A nanobody against a zinc/iron-chelating domain-containing protein

The starting design was a nanobody set against a zinc/iron-chelating domain-containing protein from a Saprospirales bacterium, with its CDR3 loop lying across the target's Phe44, Leu50 and Tyr114. All structures and outcomes here were computed, and none was tested by experiment.

The target sequence: MKEIVDSWKNHAKEEYDENLTFLKSLKGNRLVDESAASLDNTVFDKVDCLKCANCCKTTPAIVSRPDVKRIAKHLGVPTKTFIKKFLIEDYDGSLMINGVPCTFLNKDNTCQIYEVRPVACREYPHTAQFGFHRRSRMNAQNTLVCPAAYEIVKRLMSIHPIKK

The starting nanobody: EVQLVESGGGLVQAGGSLRLSCAASGRTSSIYFMGWFRQAPGKERTFVARINWSVGSTYYADSVKGRFTISRDNAKNTVYLQMNSLKPEDTAIYYCAAYAGPSYRRLTEYWGQGTQVTVSS

The predicted pose of the binder on its target:
Amino acid sequence: MKEIVDSWKNHAKEEYDENLTFLKSLKGNRLVDESAASLDNTVFDKVDCLKCANCCKTTPAIVSRPDVKRIAKHLGVPTKTFIKKFLIEDYDGSLMINGVPCTFLNKDNTCQIYEVRPVACREYPHTAQFGFHRRSRMNAQNTLVCPAAYEIVKRLMSIHPIKK
Amino acid sequence: EVQLVESGGGLVQAGGSLRLSCAASGRTSSIYFMGWFRQAPGKERTFVARINWSVGSTYYADSVKGRFTISRDNAKNTVYLQMNSLKPEDTAIYYCAAYAGPSYRRLTEYWGQGTQVTVSS
């Protein structure tokens, strides 16, 4: 919903410790992964990434080697040229977008390479992926970046409350 | 569901111009952007141009910048590709694509049947 995008940052910051405590309580509960995946579908039908784009503005995405091949082909450039121009390589050979805001983020918040965007971008905030219940700190941190991640966590708290 | 029908392809001499049209029908209110791709014989389909449906901002492959212009007529649910200074290398089947869905994160690709453009020297 529009309201989710407009107001989430202050709530997410204020509620961070509560959300992290809740998310830690889910470790070992594999059934929560199914709830999170279902909520991912429901919430993202309502959250408009074109009005937000905060992850593209603030978080460099990991770009896998298969992503490099696919994206370079789409752009019509050699893979070495693509890596040199658009990516940074860290000490272990991992590749990521070479800065923020993402060089592929347009002024209208669309992605220049939407059709072939990195898997990390397609999956972010990783609320639909297997193992959600094990990623407590990452999930909590994502509530500070993504309003959909925040909303999913709040809805999980309603479904699976800790204490009463 | 979105249906796309391309038109305007044909045979043209190098240096000439063609204008492609793509009319969208069906659930067109869910379209986020539309664009053009092309596939030369024996090659993979590659990006040509895209237009943001609501805002009208445009993006082009480097190989066509300055020669091709994408535009839209929202009232007719139609996108156009004006192709000027055509080269033999532009010979391909040109496909219209639309990206539509309930949210930007979850767009579905819709494709037309394609229209042949042949540029002779």
């Amino acid at each position: 919903m529009k309201e989710i995008v407009d107001s989430w940052k202050n709530h997410a910051k204020e509620e961070y410790d509560e959300n992290l405590t809740f998310l830690k309580s889910l470790k070992g509960n594999r059934l929560v992964d199914e709830s999170a995946a279902s909520l991912d579908n429901t919430v993202f039908d309502k959250v408009d990434c074109l009005k937000c784009a905060n992850c593209c503005k603030t978080t460099p995405a990991i770009v896998s080697r298969p992503d490099v091949k696919r994206i370079a082909k789409h752009l019509g450039v050699p893979t070495k040229t693509f890596i040199k121009k658009f990516l940074i390589e860290d000490y272990d050979g991992s590749l990521m977008i070479n800065g923020v805001p993402c060089t592929f983020l347009n002024k209208d918040n669309t992605c220049q390479i939407y059709e072939v965007r990195p898997v990390a971008c397609r999956e972010y905030p990783h609320t639909a992926q297997f193992g959600f219940h094990r990623r407590s700190r990452m999930n909590a941190q994502n509530t500070l970046v993504c309003p959909a991640a925040y909303e999913i966590v709040k809805r999980l708290m309603s479904i699976h409350p800790i204490k009463k | 569901e979105v249906q796309l029908v391309e038109s305007g392809g044909g045979l043209v001499q190098a240096g000439g111009s063609l204008r492609l049209s793509c009319a969208a029908s069906g659930r067109t209110s869910s379209i986020y952007f539309m664009g053009w791709f092309r596939q030369a014989p024996g090659k993979e389909r590659t990006f040509v141009a895209r237009i943001n449906w609501s805002v009208g901002s445009t993006y082009y492959a480097d190989s066509v910048k300055g020669r091709f212009t994408i535009s839209r007529d929202n009232a007719k649910n139609t996108v156009y590709l004006q192709m000027n200074s055509l080269k033999p290398e532009d010979t391909a089947i040109y496909y219209c694509a639309a990206y539509a869905g309930p949210s930007y994160r979850r767009l579905t690709e819709y494709w037309g049947q394609g229209t042949q453009v042949t540029v002779s020297s």

Numbering runs sequentially along each chain, without an antibody scheme. Beside CDR3, the binder's CDR2 met the target loop from Asn106 to Glu115, and its framework residues Glu44 and Phe47 rested on the target's Lys73 and His74. Each step made replacements in the template, meaning the best design up to that point, and was judged against it.

Step 1. Under Tyr59Trp and Tyr104Asp, the interface was predicted to become far weaker, and no reliable pose emerged. Tyr59 had hydrogen-bonded to the target's Asn106, while Tyr104 had lain against its Leu50, Thr110 and Tyr114. This step alone could not divide the blame, and the template stayed unchanged.

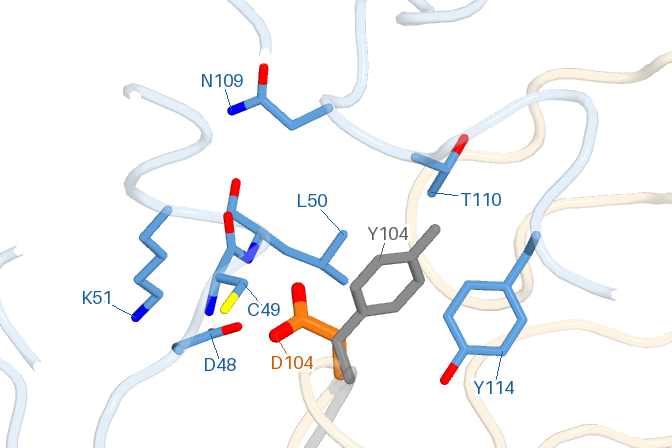
Tyr104Asp, laid onto the earlier design's pose near the target's Leu50, Thr110 and Tyr114, with the old side chain gray, the new one orange and target residues blue. In every panel, a dashed line is a polar contact in that particular model; a bond that most other predictions lack is treated as absent in the text.

Step 2. With Pro102Lys introduced, predicted affinity rose. This CDR3 proline had only grazed the target's Asp45, whereas lysine packed against it, and the binder's Arg106 gained a salt bridge to the same aspartate. Extra positive charge probably suited this acidic helix, though removing proline may also have let the loop adjust. The variant became the template.

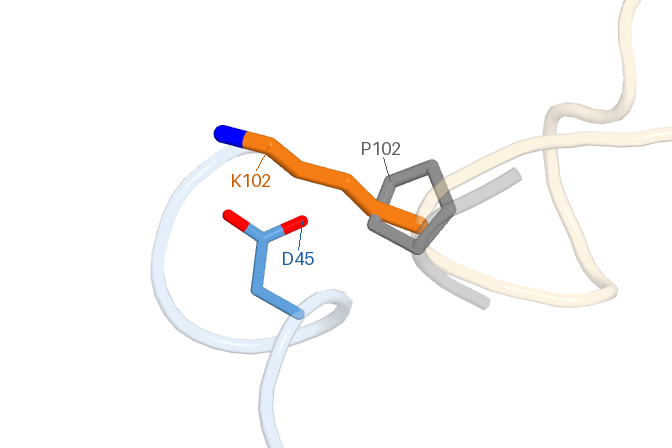
Pro102Lys beside the target's Asp45.

Step 3. Arg105Lys, in CDR3, was judged inconsequential for predicted binding. Arginine had formed a salt bridge with the target's Asp40, packed on Phe44 and hydrogen-bonded to the backbone of Glu123 and Tyr124. Lysine lost the bridge but kept Phe44, added Cys49 and bonded to the backbone of Arg122 and Tyr124. Either long, positive side chain apparently served, and the template kept arginine.

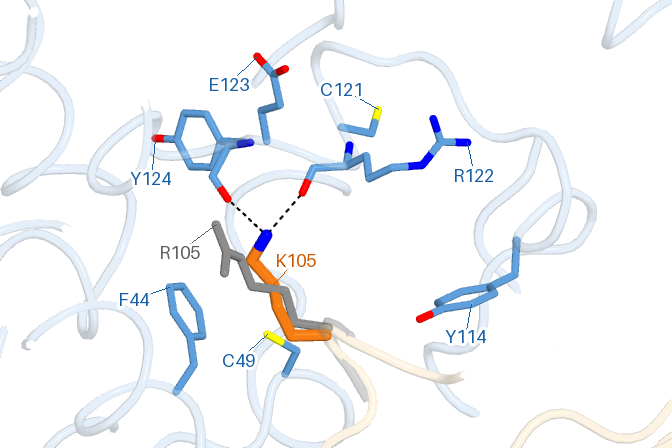
Arg105Lys among the target's Phe44, Cys49, Arg122, Glu123 and Tyr124.

Step 4. Under Arg106Met, the modelled interface became weaker. Arginine had made salt bridges to the target's Asp40 and Asp45 and hydrogen bonds to Asn41. Methionine, long but uncharged, offered none of these and merely brushed Tyr114, suggesting that this position needed polar, positive chemistry. Arginine stayed.

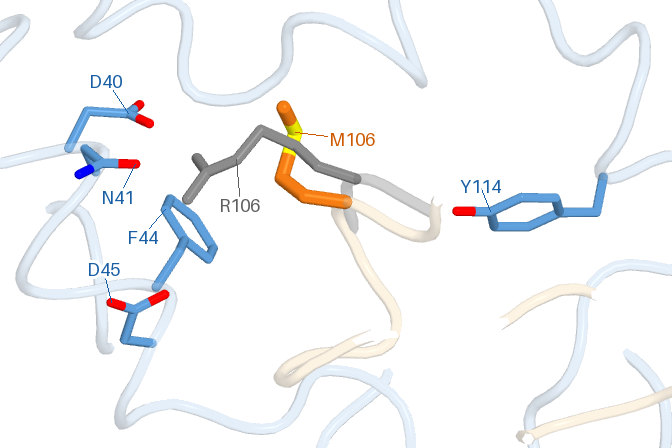
Arg106Met with the target's Asp40, Asn41, Asp45 and Tyr114.

Step 5. With Arg50Lys and Val55Gly introduced in CDR2, computed affinity rose. Lysine preserved arginine's salt bridge to the target's Glu115 and its bond to the Gln112 backbone, and it also packed on Gln112 and reached the Cys111 backbone. Position 55 made no lasting contact before or after. Nearby, the binder's Asn52 gained a hydrogen bond to the target's Thr110, while Ser57 and Tyr59 lost theirs to Asp108. Neither replacement could be credited alone, and both entered the template.

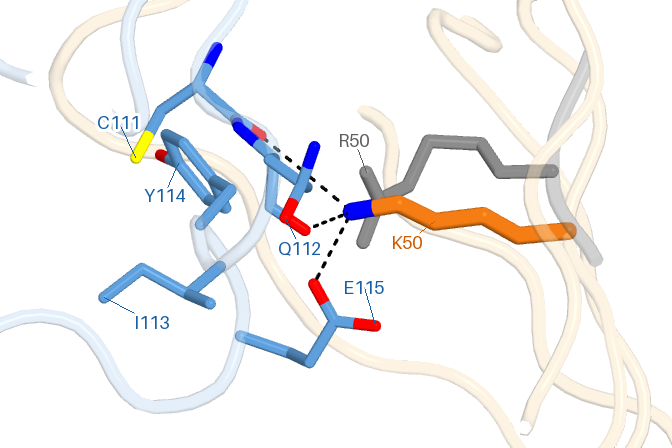
Arg50Lys beside the target's Cys111, Gln112 and Glu115.

Step 6. The computed verdict on Arg105Phe was strongly detrimental. The ring packed on the target's Phe44, Cys49 and Tyr124, but the Asp40 salt bridge and the bonds to the Glu123 and Tyr124 backbone disappeared. Since lysine had managed without that bridge, the likelier costs were the missing hydrogen-bond donors or the ring's rigid bulk. The template was retained.

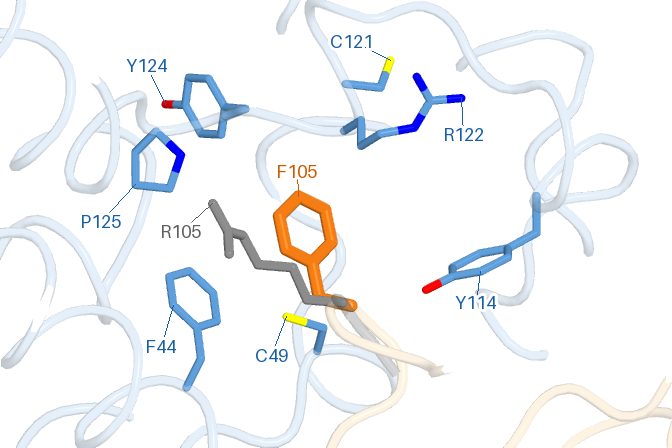
Arg105Phe among the target's Phe44, Cys49 and Tyr124.

Step 7. Under Tyr104His, the interface was expected to be far weaker, and the binder found no convincing placement. Besides packing on the target's Leu50, Thr110 and Tyr114, tyrosine had hydrogen-bonded to the Cys111 backbone. A smaller, more polar ring presumably could not do both jobs, so tyrosine remained.

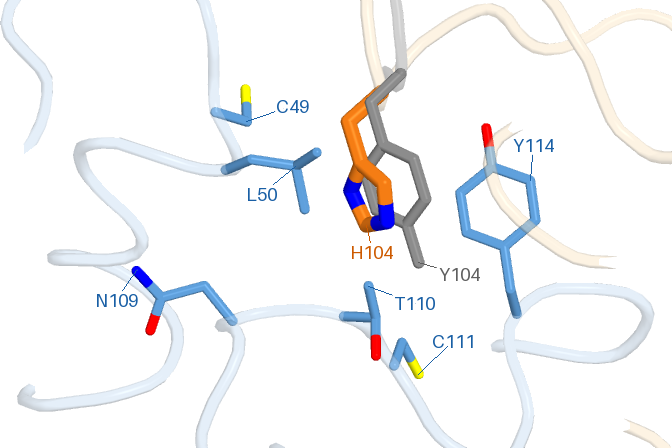
Tyr104His near the target's Leu50, Thr110, Cys111 and Tyr114.

Step 8. With Phe33Lys introduced in CDR1, predicted affinity fell sharply, leaving the pose uncertain. Phenylalanine had rested against the target's Tyr114 and Glu115. Although lysine could in principle pair with that glutamate, a broad nonpolar face seemed to matter more here. The replacement was dropped.

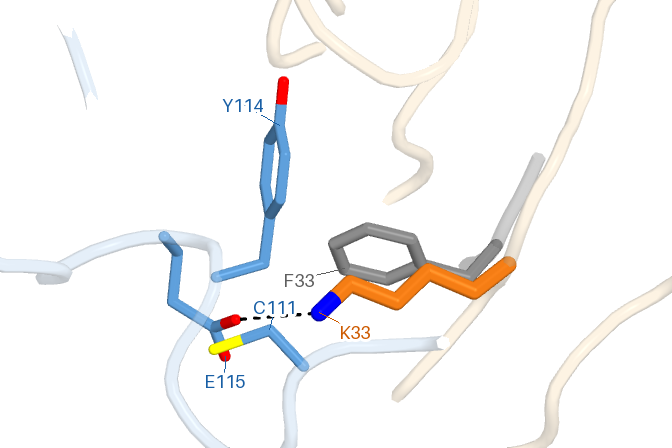
Phe33Lys near the target's Tyr114 and Glu115.

Step 9. Tyr99Ser, in CDR3, proved strongly detrimental to predicted binding. Tyrosine had packed on the target's Glu115, which serine scarcely reached. Keeping a hydroxyl was apparently no substitute for the ring, and the template stood.

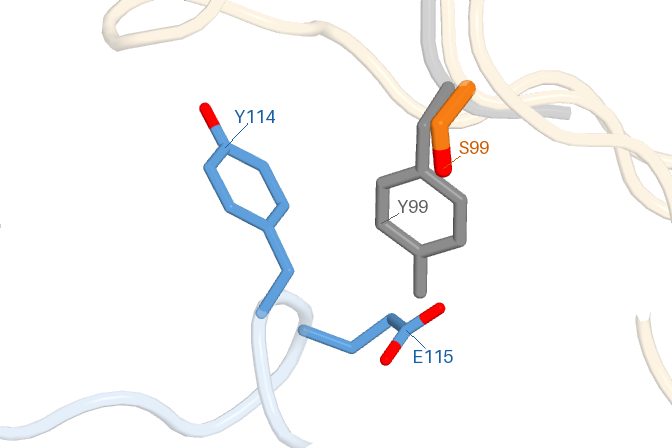
Tyr99Ser beside the target's Tyr114 and Glu115.

Step 10. Under Tyr99Asn, the predicted interface became weaker. Asparagine only skimmed the target's Tyr114 and Glu115, again giving up tyrosine's packing. Its extra size may explain why the loss was milder than with serine, but the contacts did not settle this. Tyrosine was kept.

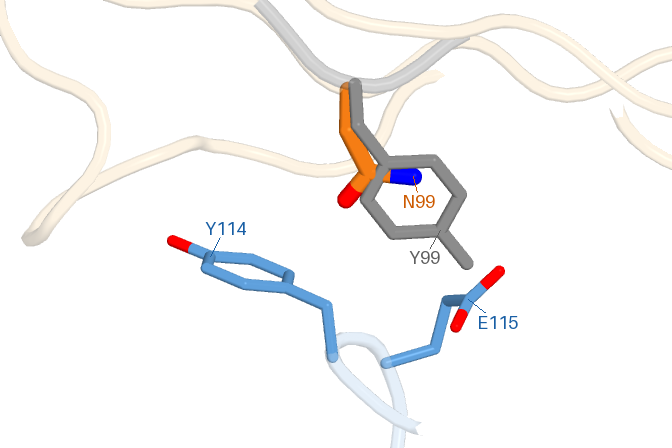
Tyr99Asn beside the target's Tyr114 and Glu115.

Step 11. With Tyr104Asp introduced by itself, modelled affinity fell steeply, and no dependable pose remained. A short, charged side chain was probably a poor partner for the target's Leu50 and Tyr114. This replacement could thus have sufficed for the loss in step 1, leaving the effect of Tyr59Trp unknown. The template did not change.

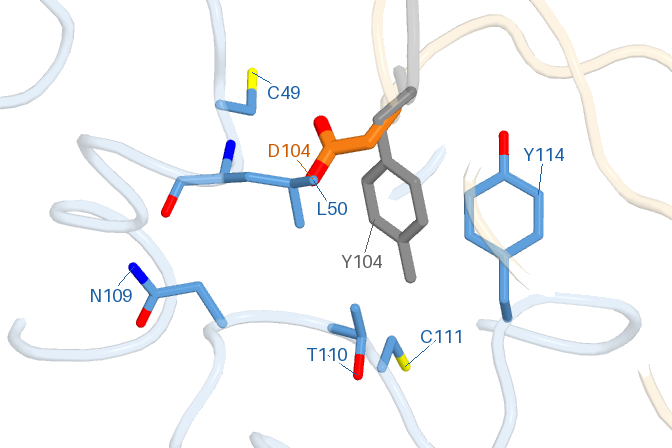
Tyr104Asp near the target's Leu50, Thr110, Cys111 and Tyr114.

Step 12. Lys102Asn with Arg105Val was computed to be detrimental. Asparagine still packed on the target's Asp45, and valine on Phe44 and Cys49, but the Asp40 salt bridge and the bonds to the Glu123 and Tyr124 backbone were gone. The binder's Arg106 also lost a hydrogen bond to the target's Asn41. Both replacements removed positive charge, so either might have contributed, and neither was adopted.

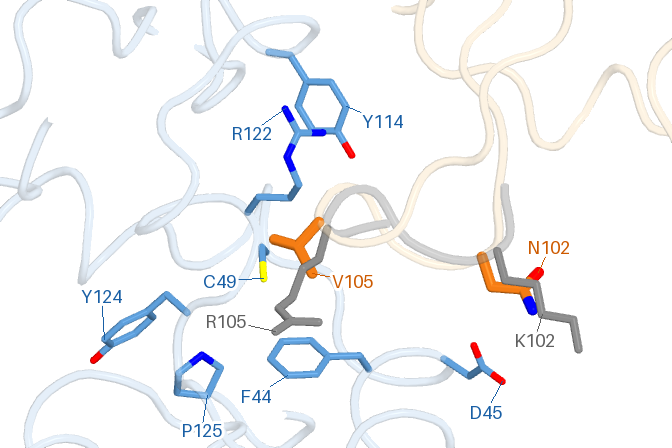
Arg105Val and Lys102Asn with the target's Phe44, Asp45, Cys49 and Tyr124.

Step 13. Under Tyr104Val and Arg105Phe, the modelled interface became far weaker and had no trustworthy pose. The pair removed both the tyrosine ring against the target's Leu50 and Tyr114 and the arginine reaching Asp40. Arg105Phe had already been costly alone, so valine's share was unclear. The template held.

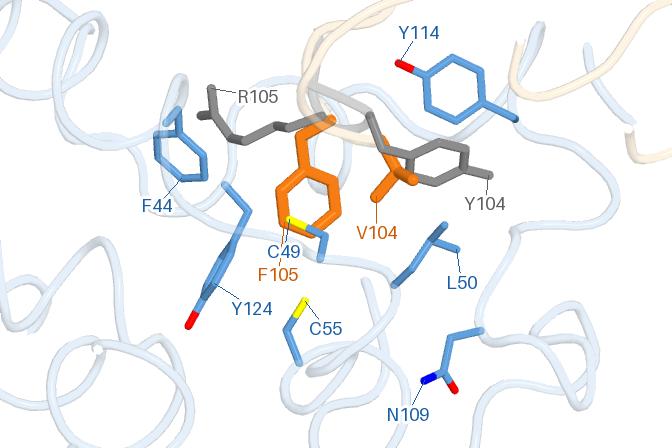
Tyr104Val and Arg105Phe near the target's Phe44, Cys49, Leu50 and Tyr114.

Step 14. With Ser57Lys introduced in CDR2, expected affinity rose. Serine had been making only glancing contact with the target's Asp108. The longer lysine packed on Asn106, taking over that role from the binder's Tyr59. A positive charge near Asp108 may have helped, but no salt bridge appeared, so the contacts only partly explained the gain. This became the template.

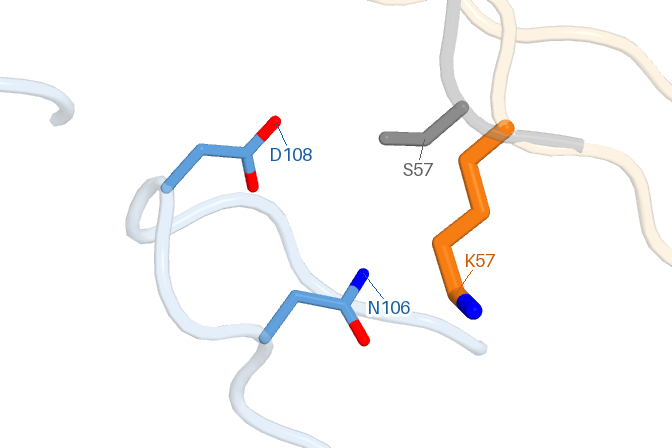
Ser57Lys beside the target's Asn106 and Asp108.

Step 15. For Tyr104Thr, the predicted verdict was strongly detrimental, with no credible pose. Threonine had a hydroxyl, but probably lacked the reach to bond to the target's Cys111 backbone and the surface to cover Leu50 and Tyr114. Tyrosine stayed.

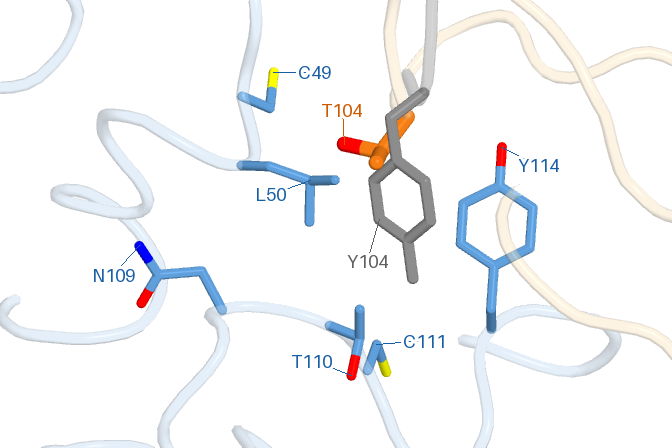
Tyr104Thr near the target's Leu50, Thr110, Cys111 and Tyr114.

Step 16. Under Phe33Val and Tyr59Gly, the computed interface became far weaker. Phe33 had packed on the target's Tyr114 and Glu115, and Tyr59 had bonded to Asn106 and packed on Gln112. Neither smaller residue held a stable contact, and the binder's Lys102 lost its packing on the target's Asp45. The effects of the two replacements could not be separated, and both were discarded.

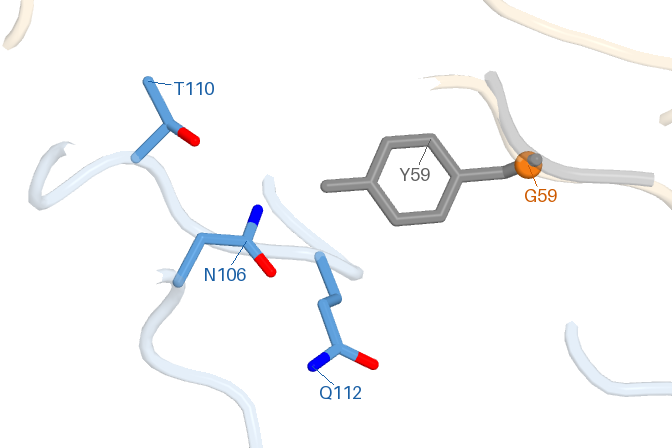
Tyr59Gly near the target's Asn106, Thr110 and Gln112.

The best design overall was the template from step 14, carrying Arg50Lys, Val55Gly, Ser57Lys and Pro102Lys. It was predicted to bind far better than the start, with a confidently modelled interface in which Lys102 also formed a salt bridge to the target's Asp45.

Its sequence: EVQLVESGGGLVQAGGSLRLSCAASGRTSSIYFMGWFRQAPGKERTFVAKINWSGGKTYYADSVKGRFTISRDNAKNTVYLQMNSLKPEDTAIYYCAAYAGKSYRRLTEYWGQGTQVTVSS

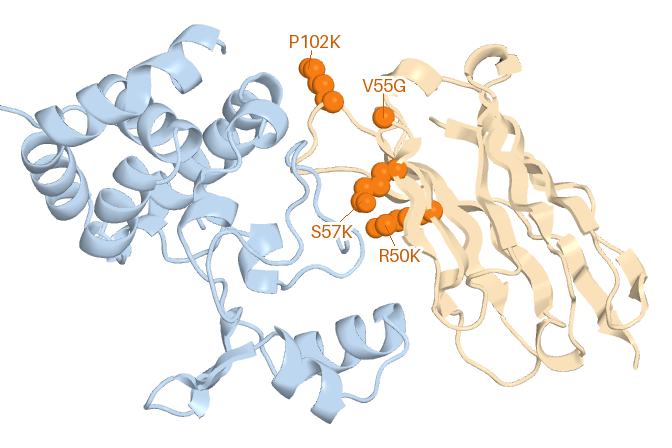
The whole final complex, with the target pale blue, the binder pale orange and the side chains that differ from the start shown as orange spheres.

For this target, the predictions favored an aromatic core around its Leu50, Tyr114 and Glu115, supplied by the binder's Tyr104, Phe33 and Tyr99. Every variant that replaced one of these with something smaller or more polar fared worse, and none lacking Tyr104 kept a reliable pose.

Around that core, they favored long, positive side chains on the binder. Lys102 and Arg106 faced the target's acidic helix at Asp40 and Asp45, while either arginine or lysine at binder position 105 reached the backbone around the target's Tyr124. In CDR2, they favored lysine at 57 against the target's Asn106, and lysine at 50 against Glu115, though the latter was tried only together with Gly55. The changes to avoid were shrinking the core aromatics, putting charge at 33 or 104, and trading the positive residues at 105 or 106 for nonpolar ones.